# Redesigning a minibinder against RuvC, one step at a time

The target is the crossover junction endodeoxyribonuclease RuvC from the Parcubacteria group.

Target sequence: MKVLGIDPGIERLGWALVESGQKKFRYIDSGTKKTLKSEPIEKRLLDINNFLEGLIKKEKPDVLSIEKVFFSKNVKTALIIGEVRGVALMLSSKYNLKLLEFGPAEIKLAIAGYGGADKKSVHNMLKLTVSLPDKKFLDDETDAIAIACCGVIHSGALQMR

Starting binder, the first working design: GKEVEKYYEKIKKILQKAYEKGIKDPKKLYEKIEKIYKKVKNPALKKLLKKFLKVFKKLKSPRERKLSVANLYINLNILVEQEQKQ

The two are predicted to dock like this:
């Protein structure tokens, strides 16, 4: 089972590909997709669509796992994040991916064992549970890896044998 | 070592059975793990079970309960591997 994890954002979209494994989750790839602030929103959304579509066609994940939208003090930012999420949701339907959505507390619970965990605790558990390469990950990448791993866990890929 | 391995298999079976059933009776699962917690002497395992019980007791949704059980299972695997390296 291969999961594409998405940390939605217009300026920076975190993405990660993680696969189920026997002892550890298998890291495949991750990154940050950036768009240009100088471009109008419809072109930035198209840029994100083209990137994600290319990734889905190449990697052929079974599941799209994405963080839920939550209200923030900035309504305009929340709406834009919703539009980015809309692109991902549409693509999940187009390519027949199972869609999973998680809140931040659920992701922390799955990875670190409680919903109030800080990011350092989540990151440390990812190092222990995912076959991460020896490289420096951006925060958006680490967040996307956690979202993907939560999707693997939720899908029952733990192989409790 | 040997205590951790003994309780690991017992806990693993309890978690697998509960997980397969969708954790239909979370109070029963809590009680089974609590009984083991009270008997365990290994500090690392006791600490892990204590953390699980504290968190699991407060969970309200079936999804959260499954995630918590899966997290305990993962941490048990890590602990067993760490104990075997010593």
């Amino acid at each position: 089972m291969k999961v594409l994890g998405i940390d939605p954002g217009i300026e920076r979209l975190g993405w990660a590909l993680v696969e189920s494994g026997q002892k550890k989750f298998r890291y495949i790839d991750s990154g940050t997709k950036k768009t240009l602030k100088s471009e109008p929103i419809e072109k930035r959304l198209l840029d994100i669509n083209n990137f994600l579509e290319g990734l889905i066609k190449k990697e052929k994940p079974d599941v799209l796992s994405i963080e839920k939208v939550f209200f923030s003090k900035n309504v305009k930012t929340a709406l834009i994040i919703g539009e980015v999420r809309g692109v991902a949701l549409m693509l999940s339907s187009k390519y027949n991916l199972k869609l999973l959505e998680f809140g931040p507390a659920e992701i922390k619970l799955a990875i670190a064992g409680y919903g109030g965990a800080d990011k350092k605790s989540v990151h440390n558990m990812l190092k222990l549970t995912v076959s991460l390469p020896d490289k420096k990950f951006l925060d958006d990448e680490t967040d996307a890896i956690a979202i993907a791993c939560c999707g693997v866990i939720h899908s029952g890929a733990l192989q409790m044998r | 070592g040997k205590e951790v391995e003994k309780y690991y298999e017992k806990i693993k079976k309890i978690l697998q059975k509960a997980y397969e059933k969708g954790i239909k009776d979370p109070k029963k699962l809590y009680e089974k793990i609590e009984k083991i917690y009270k008997k365990v002497k290994n500090p690392a395992l006791k600490k892990l079970l204590k953390k699980f019980l504290k968190v699991f007791k407060k969970l309200k949704s079936p999804r959260e309960r499954k995630l918590s059980v899966a997290n305990l299972y993962i941490n048990l695997n890590i602990l067993v591997e760490q104990e075997q390296k010593q």

Both the structures and the verdicts on binding below were computed, the verdicts from scores of the modelled interfaces; nothing was measured.

## 1. Arginine 63 to histidine

Changing arginine 63 to histidine was predicted to give a much looser binder than the starting design, so the start remained the working design. Residue 63 sits early in the binder's fourth helix. The arginine formed a salt bridge with the target's Glu106, hydrogen-bonded to the backbone of Glu101, and lay against Phe102 and His154, with the target's Lys68 an unfavorable positive neighbor. Histidine, which is shorter, kept Phe102, Glu106 and His154 within reach and hydrogen-bonded to the last two, but lost the link to Glu101. Those losses seem too modest to account for so large a drop.

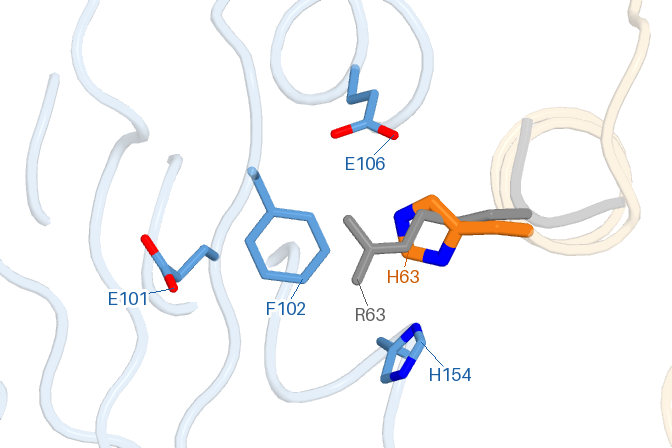
Close-up of arginine 63 to histidine, with the old side chain in gray, the new one in orange and the target's Glu101, Phe102, Glu106 and His154 in blue. Only one of the repeated predictions is pictured each time, with dashes for its possible hydrogen bonds; only those that persist from model to model count as bonds in the text.

## 2. Tyrosine 7 to histidine, lysine 66 to isoleucine, tyrosine 73 to tryptophan

The predicted binding call for these three changes together was no change, and the working design was kept. Position 7, in helix 1, had no lasting contact with the target before or after. Lysine 66, in helix 4, had none either, and isoleucine there only grazed the target's Ile153. Further along the same helix, tyrosine 73 had rested on Leu158 and Met160; tryptophan held both and added Lys23 and Gln159. The larger aromatic surface probably explains that wider reach, but any benefit could have been offset by the other two changes.

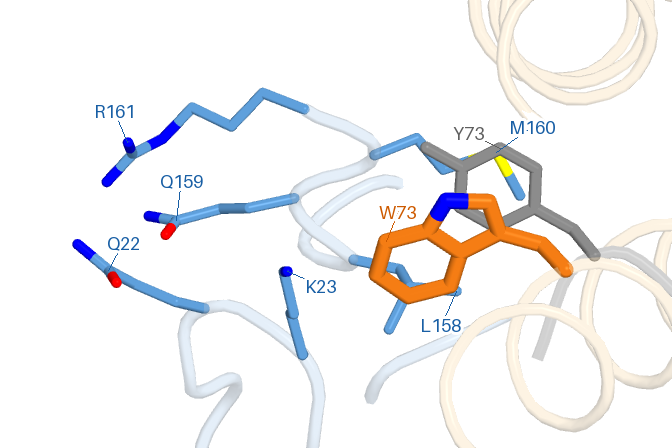
Close-up of tyrosine 73 to tryptophan, with the target's Gln22, Lys23, Leu158, Gln159, Met160 and Arg161.

## 3. Alanine 70 to glycine, tyrosine 73 to tryptophan, isoleucine 78 to valine

This set was predicted to outperform the working design, and it became the new one. All three positions are in helix 4. Residue 70 touched the target's Ile153 and Leu158 only lightly, as alanine and as glycine. Tryptophan 73 covered Leu158 and Met160, just as the tyrosine had. Isoleucine 78 had made faint contact with Met125, Leu128 and Thr129, whereas the smaller valine settled firmly against Leu128. Elsewhere, the binder's Lys66 gained a hydrogen bond to the backbone of His154, and its Asn71 moved against Ala110. A better fit along the helix may be the reason, but the three changes came together and the credit can't be divided.

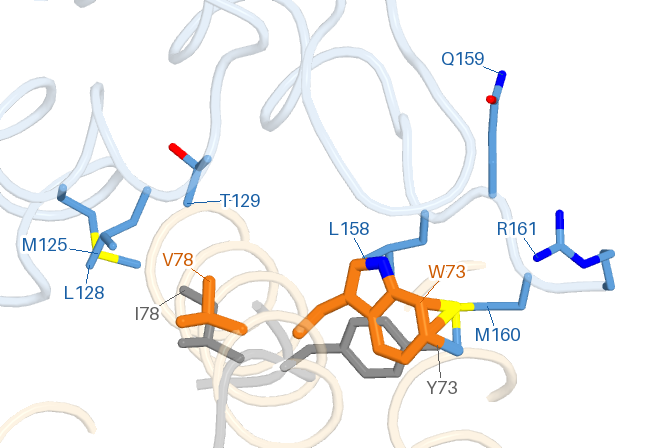
Close-up of tyrosine 73 to tryptophan and isoleucine 78 to valine, with the target's Met125, Leu128, Thr129, Leu158, Gln159, Met160 and Arg161.

## 4. Leucine 59 to arginine

The leucine 59 to arginine variant was predicted to lose affinity, and the working design stood. Residue 59 lies in the loop leading into helix 4, where leucine rested against the target's Leu109. Arginine made only slight contact with it. The likely reason is polarity: one greasy side chain against another is a good match, and a charged one gains little from the same neighbor.

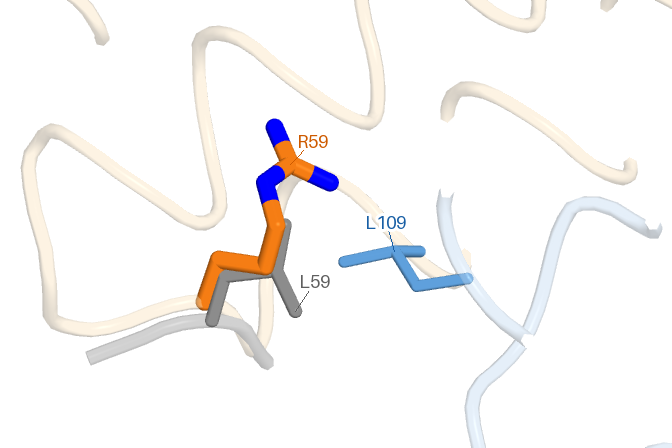
Close-up of leucine 59 to arginine, with the target's Leu109.

## 5. Lysine 66 to serine, leucine 67 to isoleucine, tryptophan 73 to methionine

Together these changes were expected to make a looser binder than the working design, which was therefore retained. Lysine 66 had lain along the target's His154 and hydrogen-bonded to its backbone; the short serine reached nothing. Leucine 67, facing the target from the middle of the interface, had touched Glu106, Leu109, Ala110, Cys150, Ile153 and His154, but isoleucine kept only Leu109 and Ala110. Methionine 73 held the tryptophan's contacts with Leu158 and Met160. The lost contacts at 66 and 67 plausibly account for the decline, though the set doesn't show which mattered more.

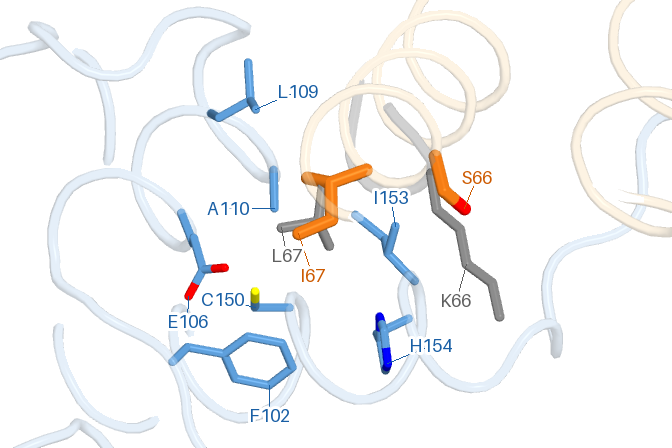
Close-up of leucine 67 to isoleucine and lysine 66 to serine, with the target's Phe102, Glu106, Leu109, Ala110, Cys150, Ile153 and His154.

## 6. Tyrosine 8 to tryptophan, lysine 12 to arginine, tyrosine 19 to arginine

For this trio in helix 1, the modelled binding call was no change, and nothing was carried forward. Residue 8 had no lasting target contact in either form. Lysine 12 had hydrogen-bonded to the backbone of the target's Arg161; arginine bonded to that of Met160 instead and lay against its side chain. Tyrosine 19 had bonded to the backbone of Gly156 and rested on Gly156 and Leu158. Arginine 19 bonded to the backbone of both and still lay against Gly156. One set of polar contacts seems to have replaced another of similar worth.

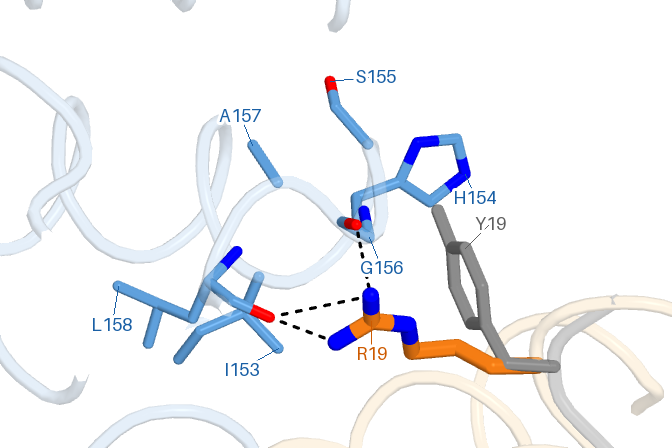
Close-up of tyrosine 19 to arginine, with the target's Ile153, His154, Ser155, Gly156, Ala157 and Leu158.

## 7. Leucine 67 to arginine

Leucine 67 to arginine was predicted to underperform the working design by a wide margin, and it was dropped. The leucine had been in contact with the target's Glu106, Leu109, Ala110, Cys150, Ile153 and His154. With arginine, the model no longer settled on a trustworthy placement, so there are no new contacts to read. The probable cause is a long, charged side chain forced into a mostly nonpolar spot, where nearby Glu106 was evidently not enough compensation.

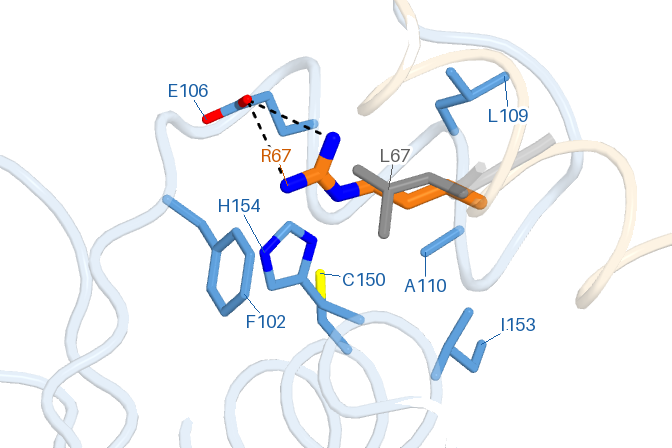
Close-up of leucine 67 to arginine, with the target's Phe102, Glu106, Leu109, Ala110, Cys150, Ile153 and His154.

## 8. Arginine 63 to alanine

The arginine 63 to alanine variant was predicted to keep its affinity, and the working design was left alone. Alanine gave up the salt bridge with the target's Glu106, the hydrogen bond to the backbone of Glu101 and the contact with Phe102, leaving only a light touch on His154. Meanwhile the binder's Tyr19 picked up hydrogen bonds to the backbone of Ala157 and Leu158. Removing the arginine also removed its repulsion from the target's Lys68, which may have helped balance the account. The salt bridge therefore looks less essential than it appears, and its loss alone can't explain the poor showing of histidine here.

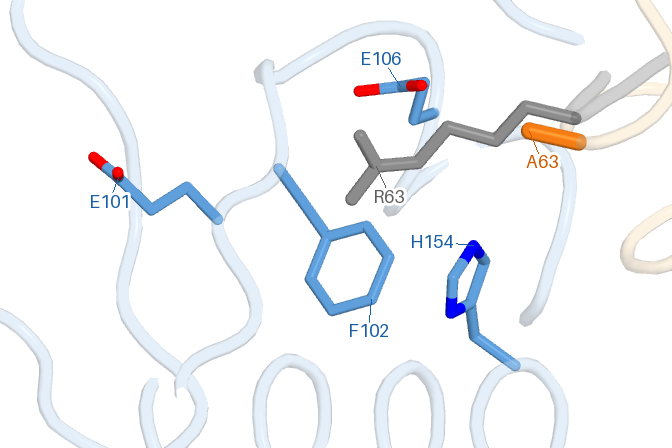
Close-up of arginine 63 to alanine, with the target's Glu101, Phe102, Glu106 and His154.

## 9. Tyrosine 8 to phenylalanine

Tyrosine 8 to phenylalanine was expected to make the binder neither tighter nor looser, so the working design carried on. The change removes one hydroxyl group from helix 1. Neither side chain had a lasting contact with the target, which is probably why the loss went unnoticed. The binder's Tyr19 gained contacts with Ile153 and the backbone of Leu158, with no predicted benefit overall.

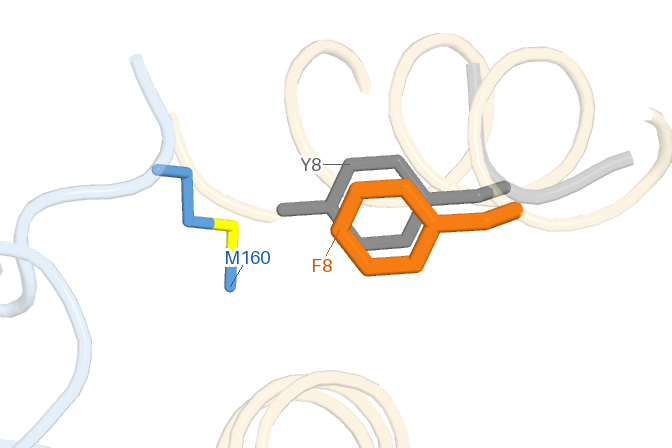
Close-up of tyrosine 8 to phenylalanine, with the target's Met160.

## 10. Tyrosine 19 to leucine

The predicted binding call for tyrosine 19 to leucine was no change, and tyrosine stayed in the working design. It had hydrogen-bonded to the backbone of the target's Gly156 and lain against Gly156 and Leu158. Leucine can't form such a bond, and rested on Met160 instead. One nonpolar contact with methionine may have made up for what was lost.

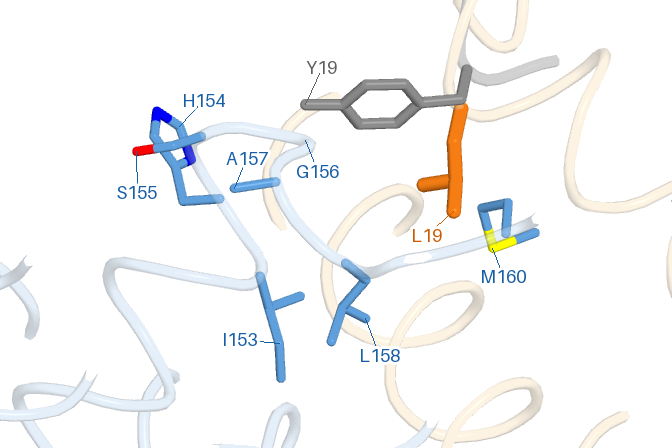
Close-up of tyrosine 19 to leucine, with the target's Ile153, His154, Ser155, Gly156, Ala157, Leu158 and Met160.

## 11. Isoleucine 74 to leucine, asparagine 75 to alanine, valine 78 to isoleucine

This set, all in helix 4, was predicted to match the working design, which was not replaced. Isoleucine 74 had touched the target's Phe25, Thr129 and Ile153; leucine kept the first two and exchanged Ile153 for Met125 and Leu158. Asparagine 75 had lain against Met125, and alanine lost that contact. Isoleucine 78 reached Met125 and Thr129 as well as the Leu128 that valine had touched. These are mostly swaps among nonpolar side chains, so a level result is unsurprising, although opposing effects could be hidden in it.

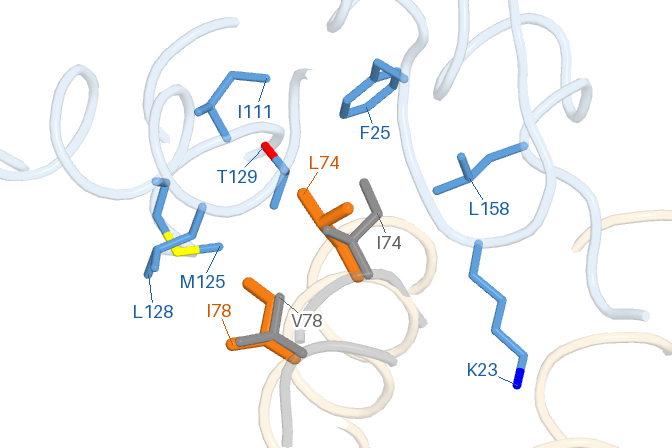
Close-up of isoleucine 74 to leucine and valine 78 to isoleucine, with the target's Lys23, Phe25, Ile111, Met125, Leu128, Thr129 and Leu158.

## 12. Tyrosine 8 to leucine

With tyrosine 8 changed to leucine, the binder was predicted to keep its affinity, and the working design was unchanged. This time the aromatic ring went too. Again neither side chain held on to the target, so there was probably little at this position to lose. The binder's Tyr19 gained hydrogen bonds to the backbone of Ala157 and Leu158, without a predicted improvement.

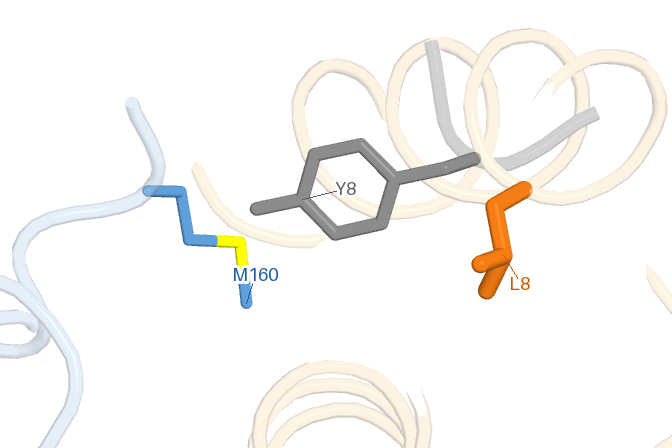
Close-up of tyrosine 8 to leucine, with the target's Met160.

## 13. Glutamate 64 to tyrosine, lysine 66 to glutamine, leucine 67 to phenylalanine

These three changes in helix 4 were predicted to make a far looser binder, and none was kept. Yet the contacts look healthy. Tyrosine 64 touched the target's Glu106 as well as the Leu109 that glutamate had touched. Glutamine 66 hydrogen-bonded to the backbone of Ile153 and His154, where lysine had bonded only to the latter. Phenylalanine 67 held all of leucine's contacts and added Phe102. The contact list doesn't explain the fall; crowding from the bulkier side chains at 64 and 67 is one possibility.

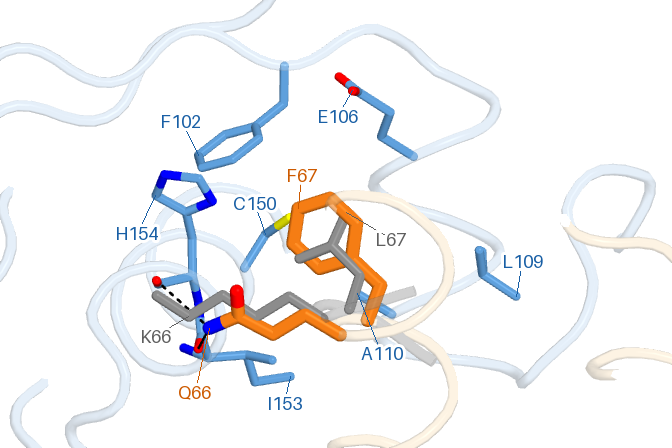
Close-up of leucine 67 to phenylalanine and lysine 66 to glutamine, with the target's Phe102, Glu106, Leu109, Ala110, Cys150, Ile153 and His154.

## 14. Asparagine 75 to threonine

The modelled binding call for asparagine 75 to threonine was a gain, and threonine entered the working design. Locally the contact shrank: asparagine had lain against the target's Met125, which threonine only brushed. The binder's Tyr19, by contrast, gained contact with Ile153 and hydrogen bonds to the backbone of Ala157 and Leu158. Similar gains at Tyr19 had accompanied level results before, so they don't settle the matter. Threonine's methyl group may simply be a better neighbor for methionine than asparagine's polar amide.

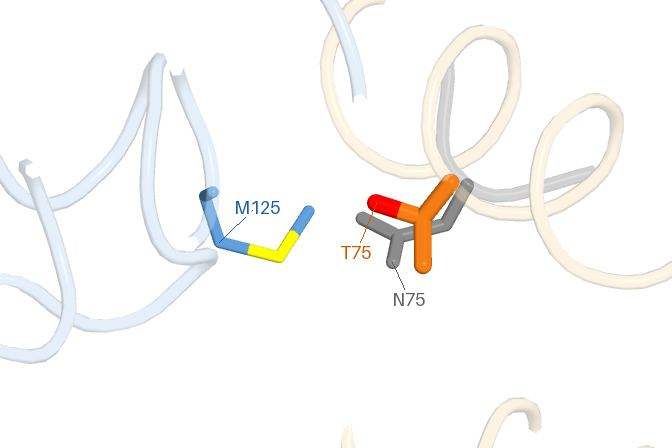
Close-up of asparagine 75 to threonine, with the target's Met125.

## 15. Asparagine 77 to glycine

Asparagine 77 to glycine was predicted to underperform the working design, so asparagine stayed. Near the end of helix 4, it had rested against the target's Lys23. Glycine has no side chain to do so, and the binder's Tyr19 also lost its contact with Ile153 and its hydrogen bonds to the backbone of Gly156 and Ala157. The missing side chain is the simplest explanation, though glycine also tends to loosen a helix.

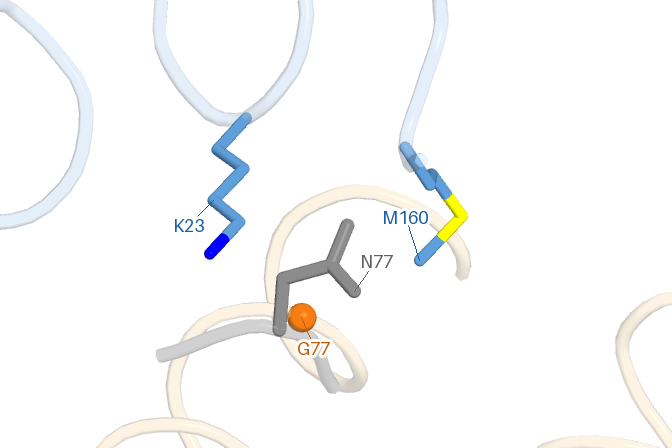
Close-up of asparagine 77 to glycine, with the target's Lys23 and Met160.

## The final design

The best design overall was the one from step 14. It differs from the start by glycine 70, tryptophan 73, threonine 75 and valine 78, and was predicted to bind better than the start.

Final binder: GKEVEKYYEKIKKILQKAYEKGIKDPKKLYEKIEKIYKKVKNPALKKLLKKFLKVFKKLKSPRERKLSVGNLWITLNVLVEQEQKQ

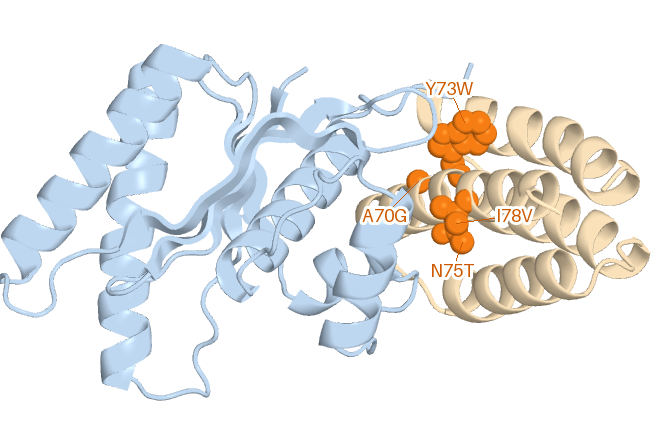
The whole final complex, with the target in pale blue, the binder in pale orange and the side chains that differ from the start shown as orange spheres.

## What this target wants from a binder

The predictions favor a binder whose fourth helix carries most of the interface. Its center is position 67, where leucine suits the mostly nonpolar surface around the target's Leu109, Ala110, Cys150 and Ile153. Arginine there was strongly disfavored on its own; isoleucine and phenylalanine appeared only in losing sets, so the case against them is weaker. Position 59 likewise favors a nonpolar side chain against Leu109, and not a charged one.

Farther along the helix, tryptophan 73 and valine 78 belong to a winning set and suit Met160 and Leu128, but neither was shown to help alone. Threonine at 75 was favored by itself. Asparagine 77 is worth keeping beside Lys23, and glycine is best avoided there. Lysine 66 can bond to the backbone of His154, though its own importance was never isolated.

Position 63 calls for caution: alanine was tolerated and histidine was not, so a salt bridge to Glu106 is no guarantee of tighter predicted binding. In helix 1, position 19 accepted leucine alone and arginine within a set, and position 8 accepted every replacement tried. Those are places to adjust other properties of the binder, with less expectation of gaining affinity.